# A Two-Helix Minibinder on a Bacterial NADH-Quinone Oxidoreductase

## The starting design and how it sits

The target is a bacterial NADH-quinone oxidoreductase, or one domain of it, from an enzyme family that passes electrons from NADH to a quinone. The binder is an 82-residue minibinder. Structures and outcomes alike are computed estimates here, and only experiments could confirm them.

Target sequence: MVKKIDIASNQIREHFSGWIKTGELKLLSTISGYQEEGNIFIVYHCVNNEGAVDVRTSVPLAQPVLPSIVPVLPAATLYEREVQDLLGVRFEGHPDPRRLVLPEDFPDNVYPLRKDYVVNKEK

Starting binder sequence: SERERERRRLERIDRRIIGFIRVYYIVEEKIEKILRLAELAGDEEIDDAELRYLKERPPAVFEYIDELYEYYEEVLEEYLEQ

Here is the predicted structure of the unmutated complex.
């Protein structure tokens, strides 16, 4: 059974730093996100010493800012950039926050996986 | 010139279509990884808000791709008439 943990957004880096220091984290499989009501939820799909673990946090859609875990876990580098492109979460402290998935000339502040995304022919 | 602006628009639409195809496949990969970890943990029927959201959004992205192709055709027709 996948264990599920909810962590406040301002504690997410500390949580992963603790796992790294103790050797608890074995694998970061992916990072995903979804929108529900006025929030974006971010889910870190992990394996720790006890098995599969989902770590979930959330940020308000109006201010979707989350501390990057890349400084303590470099494996998250590309996964965070994916979530940034797709859902518009800004990862504070990410060392290389360039677009990864969307083309460089894609409109700013437009995120394809958000519920309010529509095609804009004015491009 | 109008013709040059429309050519650049066609190129921009094409890049966007490619970007949305990438979006589709990245989301599929995330679903695969989520389901794989759940299977290894002995969870059988996963139907949570995250998986529903991820499964529902790629078809909507394909709908956007179709609209972009339709727009591309409109701009191309205007381009060829000049």
């Amino acid at each position: 059974m996948v264990k599920k943990i909810d962590i406040a957004s301002n504690q997410i880096r500390e949580h992963f730093s603790g796992w790294i220091k103790t050797g608890e984290l074995k694998l970061l499989s992916t990072i995903s996100g979804y929108q529900e009501e006025g929030n974006i939820f971010i889910v870190y799909h992990c394996v720790n010493n006890e098995g599969a673990v989902d770590v979930r946090t959330s940020v308000p859609l109006a201010q979707p800012v989350l501390p990057s875990i890349v400084p303590v876990l470099p494996a998250a580098t590309l996964y965070e950039r994916e979530v940034q492109d797709l859902l518009g979460v800004r990862f504070e402290g990410h060392p290389d926050p360039r677009r990864l998935v969307l083309p460089e000339d894609f409109p700013d502040n437009v995120y394809p996986l958000r519920k309010d995304y529509v095609v804009n022919k004015e491009k | 010139s109008e013709r040059e602006r429309e050519r650049r628009r066609l190129e921009r639409i094409d890049r966007r279509i490619i970007g949305f195809i990438r979006v589709y496949y990245i989301v599929e990969e995330k679903i695969e990884k989520i389901l794989r970890l759940a299977e290894l943990a002995g969870d059988e029927e996963i139907d949570d808000a995250e998986l529903r959201y991820l499964k529902e959004r790629p078809p909507a992205v394909f709908e956007y791709i179709d609209e972009l192709y339709e727009y591309y055709e409109e701009v191309l027709e205007e381009y060829l008439e000049q």

Two binder helices, joined by a short loop, lie against the target. On helix 1, binder R15 forms a salt bridge with target D105, F20 packs against target F106, P112 and Y117, and K30 pairs with target E82. Binder K33 hydrogen-bonds to target Y79 and to the backbone of S29. In the loop, binder D48 pairs with target K4. On helix 2, binder E50 and Y53 meet target Y34, while Y64 and Y71 reach the target's C-terminal stretch at Y117, V119 and K121. Each trial below is compared with the reference, the best design so far.

## Helix 1 along the target's proline-rich loops

Trial 1 combines R16I, I26V and R57K. Relative to the reference, the three replacements are predicted to make the binder a roughly equivalent binder of the target. Binder I16 gives up K123 but packs on target F106 and P107, V26 keeps E82 and V101, and K57 keeps L113. These are conservative exchanges of contact, which probably explains the level result. The reference stays as it was.

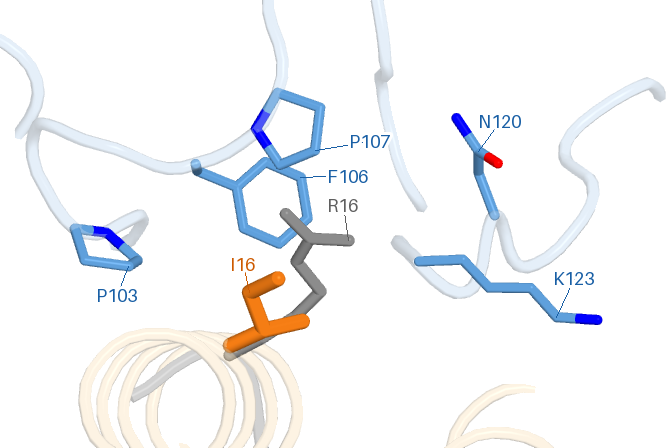
Close-up of R16I, with the old side chain gray, the new one orange and target residues P103, F106, P107, N120 and K123 blue. Dashes in these pictures mark polar contacts in a single prediction; some don't hold up in repeat predictions, and the text doesn't count them.

Trial 2 combines R15Y, E50M and V61M. What this variant does to binding, relative to the reference, is reduce it severely, by prediction. The model no longer settles on a trustworthy placement, so its new contacts cannot be read. Tyrosine cannot replace the charge that binder R15 sets against target D105, a possible factor, but the trial does not separate the three replacements. None is kept.

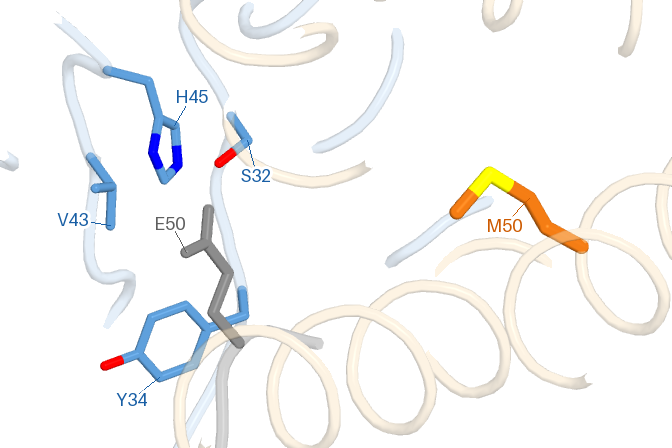
Close-up of E50M, with the variant laid onto the earlier design's pose and target residues S32, Y34, V43 and H45 drawn.

Trial 3 is V23I alone. When V23I is introduced into the reference, predicted binding to the target holds about steady. Binder V23 sits on target L86; isoleucine stays there and also touches P112. One greasy side chain has replaced another of similar shape, so a small effect is unsurprising. The reference is unchanged.

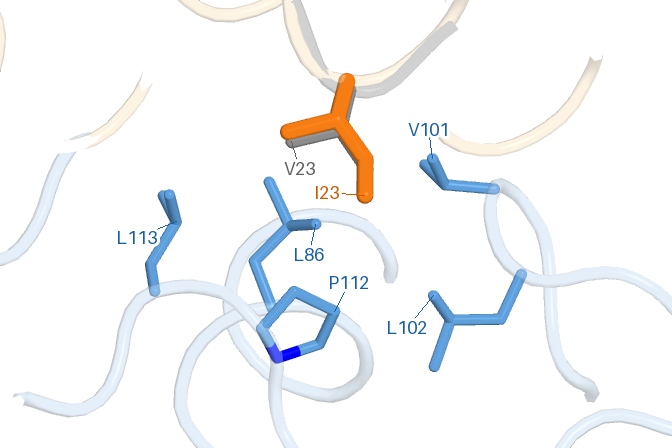
Close-up of V23I, with target residues L86, V101, L102, P112 and L113 drawn.

## Helix 2 and the target's C-terminal stretch

Trial 4 is Y53F alone. It is through Y53F that the binder is modified, and its predicted affinity for the target stays about level. Binder Y53 packs on target Y34, Q35 and K115 and hydrogen-bonds to the backbone of L113. Phenylalanine loses that bond but keeps the packing and adds L87 and L113, while binder R57 now bonds to the L113 backbone. The aromatic ring seems to matter more here than the hydroxyl. The reference carries on unaltered.

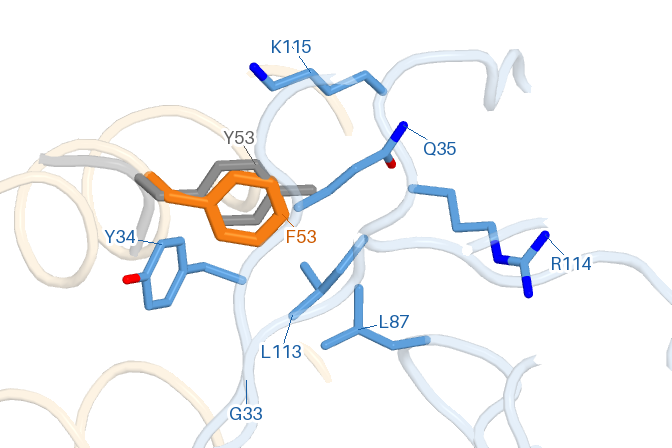
Close-up of Y53F, with target residues G33, Y34, Q35, L87, L113, R114 and K115 drawn.

Trial 5 combines A41L, Y64N and L68A. Relative to the reference, these replacements are predicted to make the binder a far poorer binder of the target. Again no reliable placement emerges. In the reference, binder A41 lies against target M1 and V2, Y64 packs on Y117 and V119, and L68 makes no lasting contact. Asparagine offers much less surface than tyrosine, which may contribute, but the blame cannot be divided. All three are dropped.

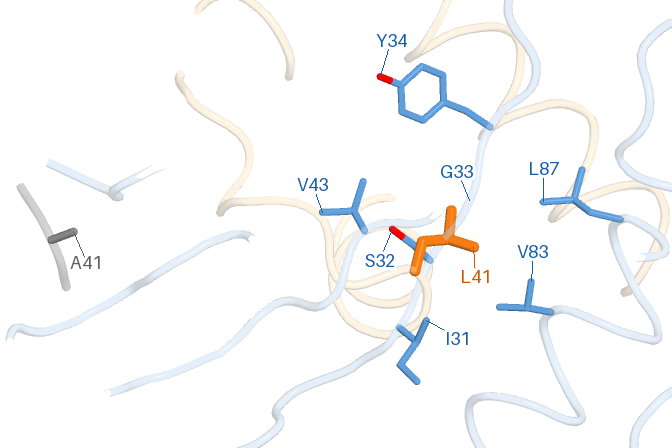
Close-up of A41L, with the variant laid onto the earlier design's pose and target residues I31, S32, G33, Y34, V43, V83 and L87 drawn.

Trial 6 combines R16E, Y71F and E74L. What this variant does to binding, relative to the reference, is essentially nothing, by prediction. Binder E16 packs on target F106 and P107 and hydrogen-bonds to Y117; F71 still lies on K121; residue 74 is clear of the target before and after. Position 16 apparently tolerates a reversed charge when its packing survives. The reference remains in place.

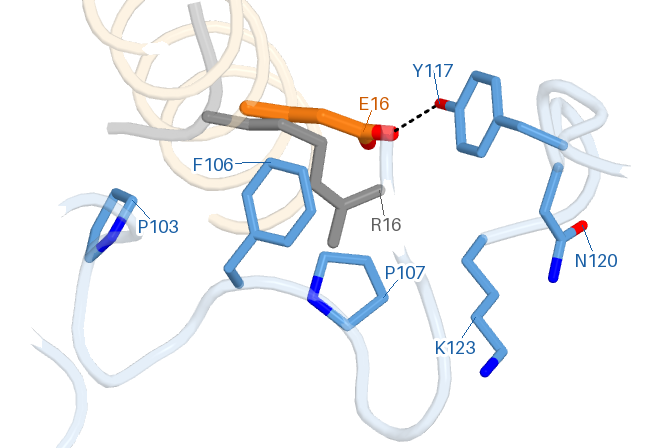
Close-up of R16E, with target residues P103, F106, P107, Y117, N120 and K123 drawn.

Trial 7 combines R16Y, A49P and L68W. When they are introduced into the reference, predicted binding to the target improves. Binder Y16 spreads over target P103, D105, F106 and P107 and hydrogen-bonds to the D105 backbone. W68 now reaches V119, and P49 stays on Y34 as alanine did. Binder E50 loses its hydrogen bonds to S32 and H45. The added aromatic surface is a likely reason for the gain, though the trial cannot rank the three. All are carried forward into a new reference.

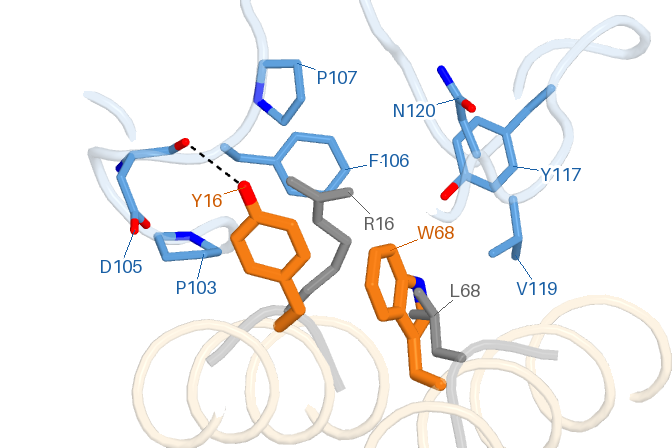
Close-up of R16Y and L68W, with target residues P103, D105, F106, P107, Y117, V119 and N120 drawn.

## The end of helix 1 and the polar strand edge

Trial 8 is A38G alone. It is through A38G that the binder is modified, and its predicted affinity for the target holds roughly steady. Binder residue 38 only grazes target V2, with either side chain. So little is at stake in this contact that a small effect is plausible. The reference is kept.

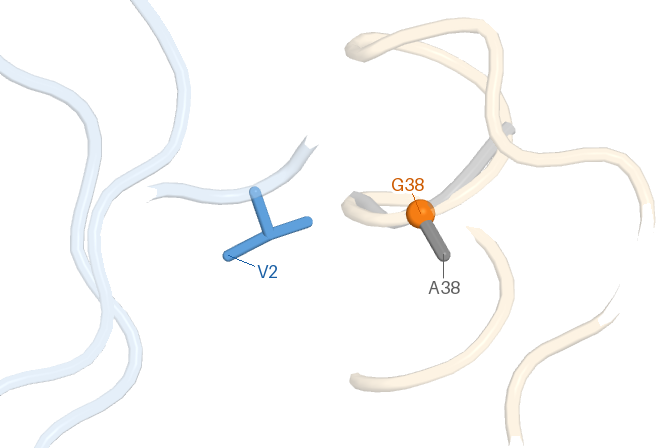
Close-up of A38G, with target residue V2 drawn.

Trial 9 combines R12H, K33L and Y71F. Relative to the reference, they are predicted to make the binder a poorer binder of the target. Binder K33 hydrogen-bonds to target Y79 and the S29 backbone; L33 retains only packing on T30. H12 and F71 lose their contacts with D105 and K121, and binder R15 loses its salt bridge to D105. Leucine cannot make lysine's polar contacts, a probable part of the loss, but the replacements are not separated. None is adopted.

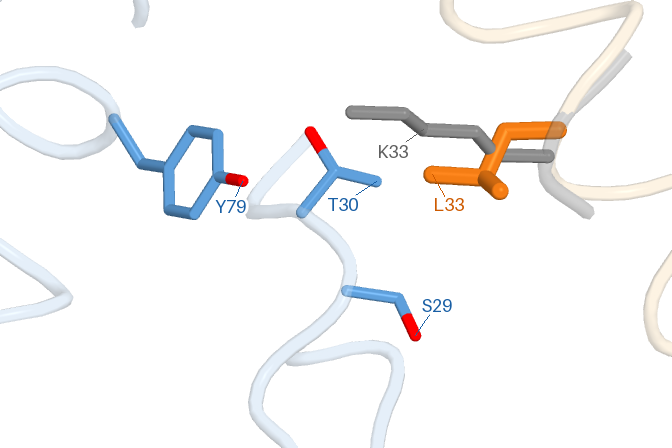
Close-up of K33L, with target residues S29, T30 and Y79 drawn.

## Helix 2 from L113 outward

Trial 10 is R57Q alone. What R57Q does to binding, relative to the reference, is improve it, by prediction. Binder Q57 packs on target L113 just as arginine did, so the listed contacts hardly explain the gain. Shedding a positive charge near target R114 and K115 may help; that would fit the level result of R57K, which kept the charge. R57Q joins the reference.

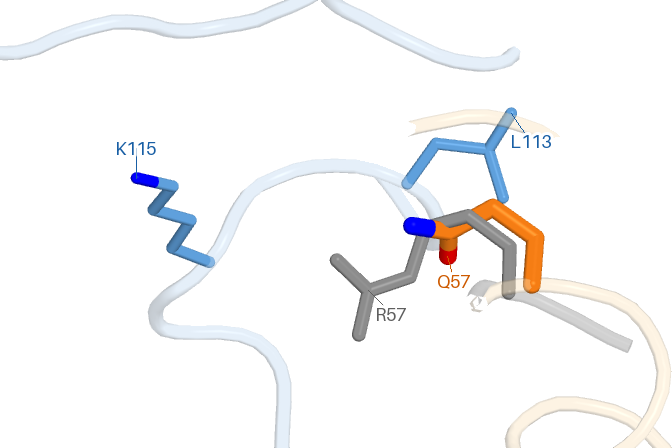
Close-up of R57Q, with target residues L113 and K115 drawn.

Trial 11 is Y72W alone. When Y72W is introduced into the reference, predicted binding to the target declines. Neither side chain holds a lasting contact with the target. Elsewhere, binder R15 loses P103, Y16 loses D105 and Y64 loses Y117, but why a distant replacement should cause this is not explained by the contacts. The reference does not change.

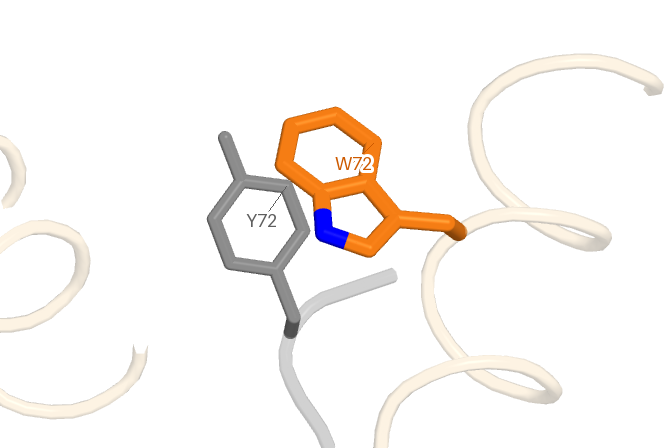
Close-up of Y72W, with the old binder laid onto the new pose and no target residue close enough to be drawn.

Trial 12 combines V23I, E50A and Y71N. It is through these replacements that the binder is modified, and its predicted affinity for the target falls. Binder I23 keeps L86 and gains P112, A50 keeps only Y34, and N71 loses both its packing on K121 and its hydrogen bond to that residue's backbone. The shorter, non-aromatic asparagine may be costly, though the trial does not prove it. The reference is retained.

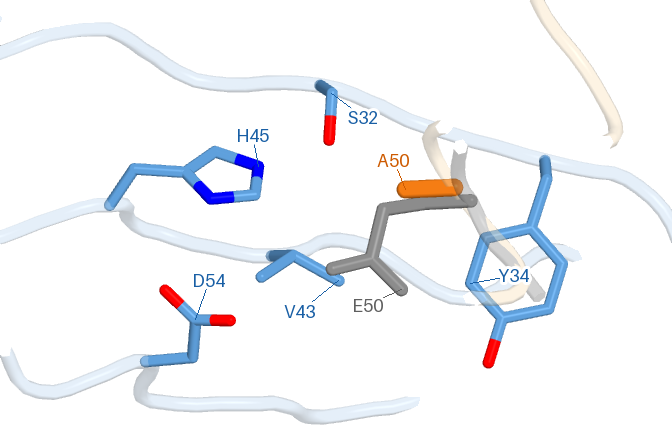
Close-up of E50A in the trial 12 variant, with target residues S32, Y34, V43, H45 and D54 drawn.

## F20, the loop and the start of helix 2

Trial 13 combines R9L, F20T and E50A. Relative to the reference, they are predicted to make the binder a far poorer binder of the target. Binder F20 packs on target F106, P112 and Y117, and T20 loses all three. Binder Y16 also loses P103 and D105. Swapping a large aromatic for a small polar residue is a likely contributor, but two other replacements came with it. The reference stands.

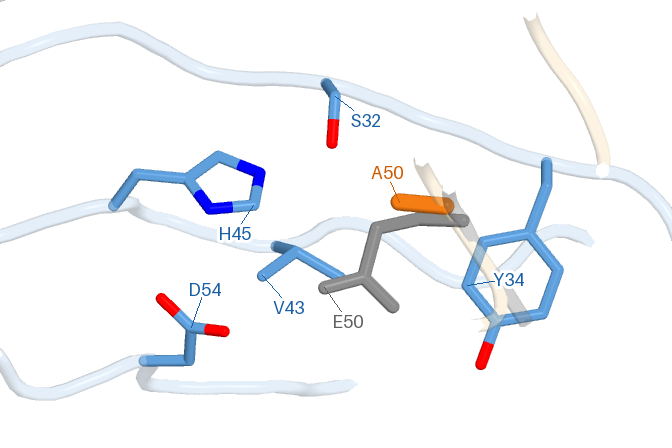
Close-up of E50A in the trial 13 variant, with target residues S32, Y34, V43, H45 and D54 drawn.

Trial 14 combines G19A, F20V and R22Q. What this variant does to binding, relative to the reference, is reduce it, by prediction. Binder V20, though greasy, is too small to keep the contacts of phenylalanine, and Q22 loses the hydrogen bond to the V101 backbone. A19 grazes V101 and P103 as glycine did. Lost side-chain reach is a reasonable inference, with the shares unknown. Nothing is carried forward.

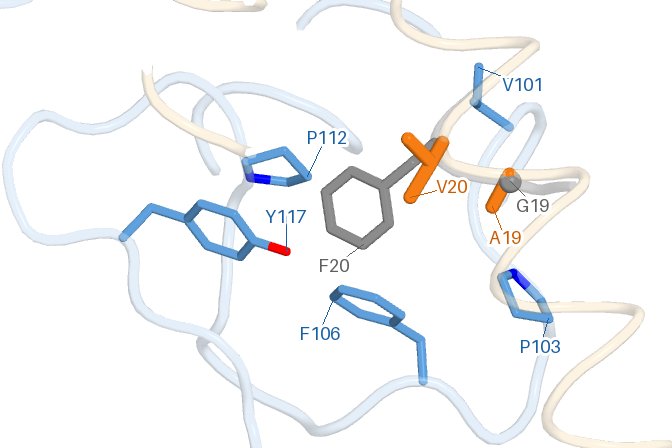
Close-up of F20V and G19A, with target residues V101, P103, F106, P112 and Y117 drawn.

Trial 15 combines D48E, P49A and Y71Q. When they are introduced into the reference, predicted binding to the target declines sharply. Binder E48 loses the salt bridge to target K4 despite keeping its charge, A49 leaves Y34, and Q71 leaves K121. Three contacts vanish together, which probably accounts for much of the drop, but no single one can be blamed. The reference is untouched.

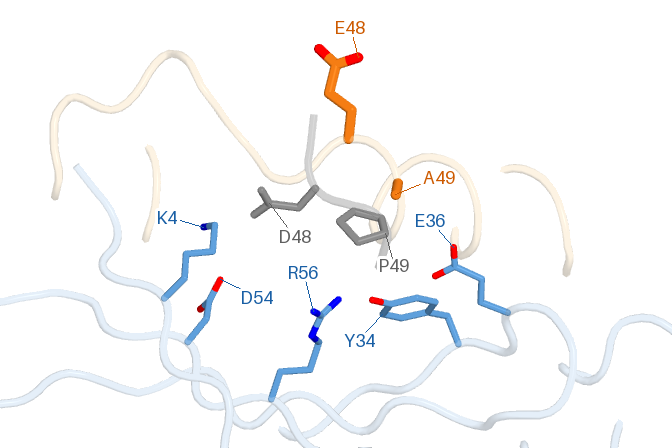
Close-up of D48E and P49A, with target residues K4, Y34, E36, D54 and R56 drawn.

Trial 16 is E50A alone. It is through E50A that the binder is modified, and its predicted affinity for the target stays about the same. A50 gives up V43 and H45 but keeps Y34, and it removes a negative charge that sat close to target D54. Those effects may offset each other. E50A alone therefore does not account for the losses in trials 12 and 13. The reference keeps its glutamate.

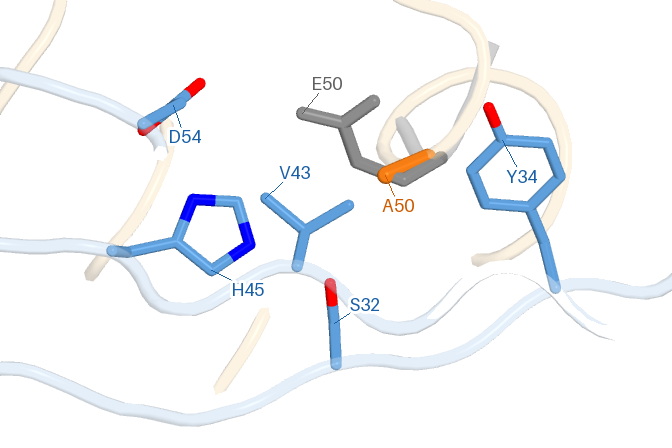
Close-up of E50A on its own, with target residues S32, Y34, V43, H45 and D54 drawn.

## The final design

The overall best is the reference set in trial 10: the starting design with R16Y, A49P, L68W and R57Q. It is predicted to bind better than the start.

Final binder sequence: SERERERRRLERIDRYIIGFIRVYYIVEEKIEKILRLAELAGDEEIDDPELRYLKEQPPAVFEYIDEWYEYYEEVLEEYLEQ

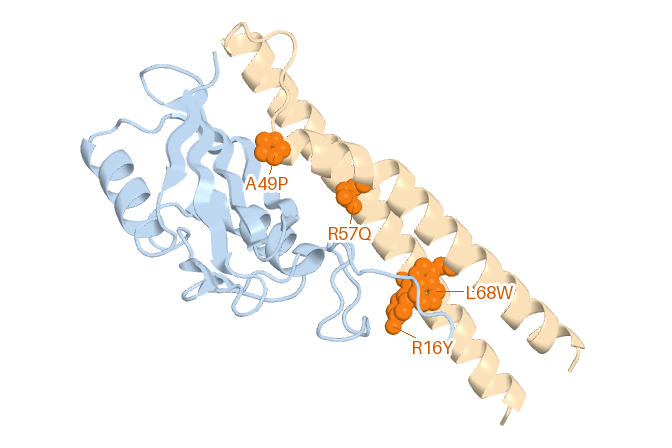
The whole final complex, with the target pale blue, the binder pale orange and the side chains that differ from the start shown as orange spheres.

## What this target wants from a binder

The predictions favor aromatic side chains facing the target's proline-rich loops and C-terminal stretch. Binder position 20 appears to need phenylalanine: threonine and valine both appear in weakened variants, though always with other replacements. Position 16 accepts isoleucine or glutamate without clear change, while tyrosine belongs to the combination that gains. Position 53 needs a ring, but not necessarily a hydroxyl.

Charge is best kept where it has a partner: R15 facing D105, K30 facing E82, K33 at S29 and Y79, and D48 facing K4. Variants that replace R15, K33 or D48 all lose, but none isolates the cause; K30 is never tested. At position 57, the clearest single result favors neutral glutamine over arginine.

Positions 23, 38 and 50 tolerate the modest replacements tested alone. What to avoid, on this evidence, is shrinking F20, stripping polar partners from helix 1, or assuming that a residue away from the interface, such as Y72, is free to change.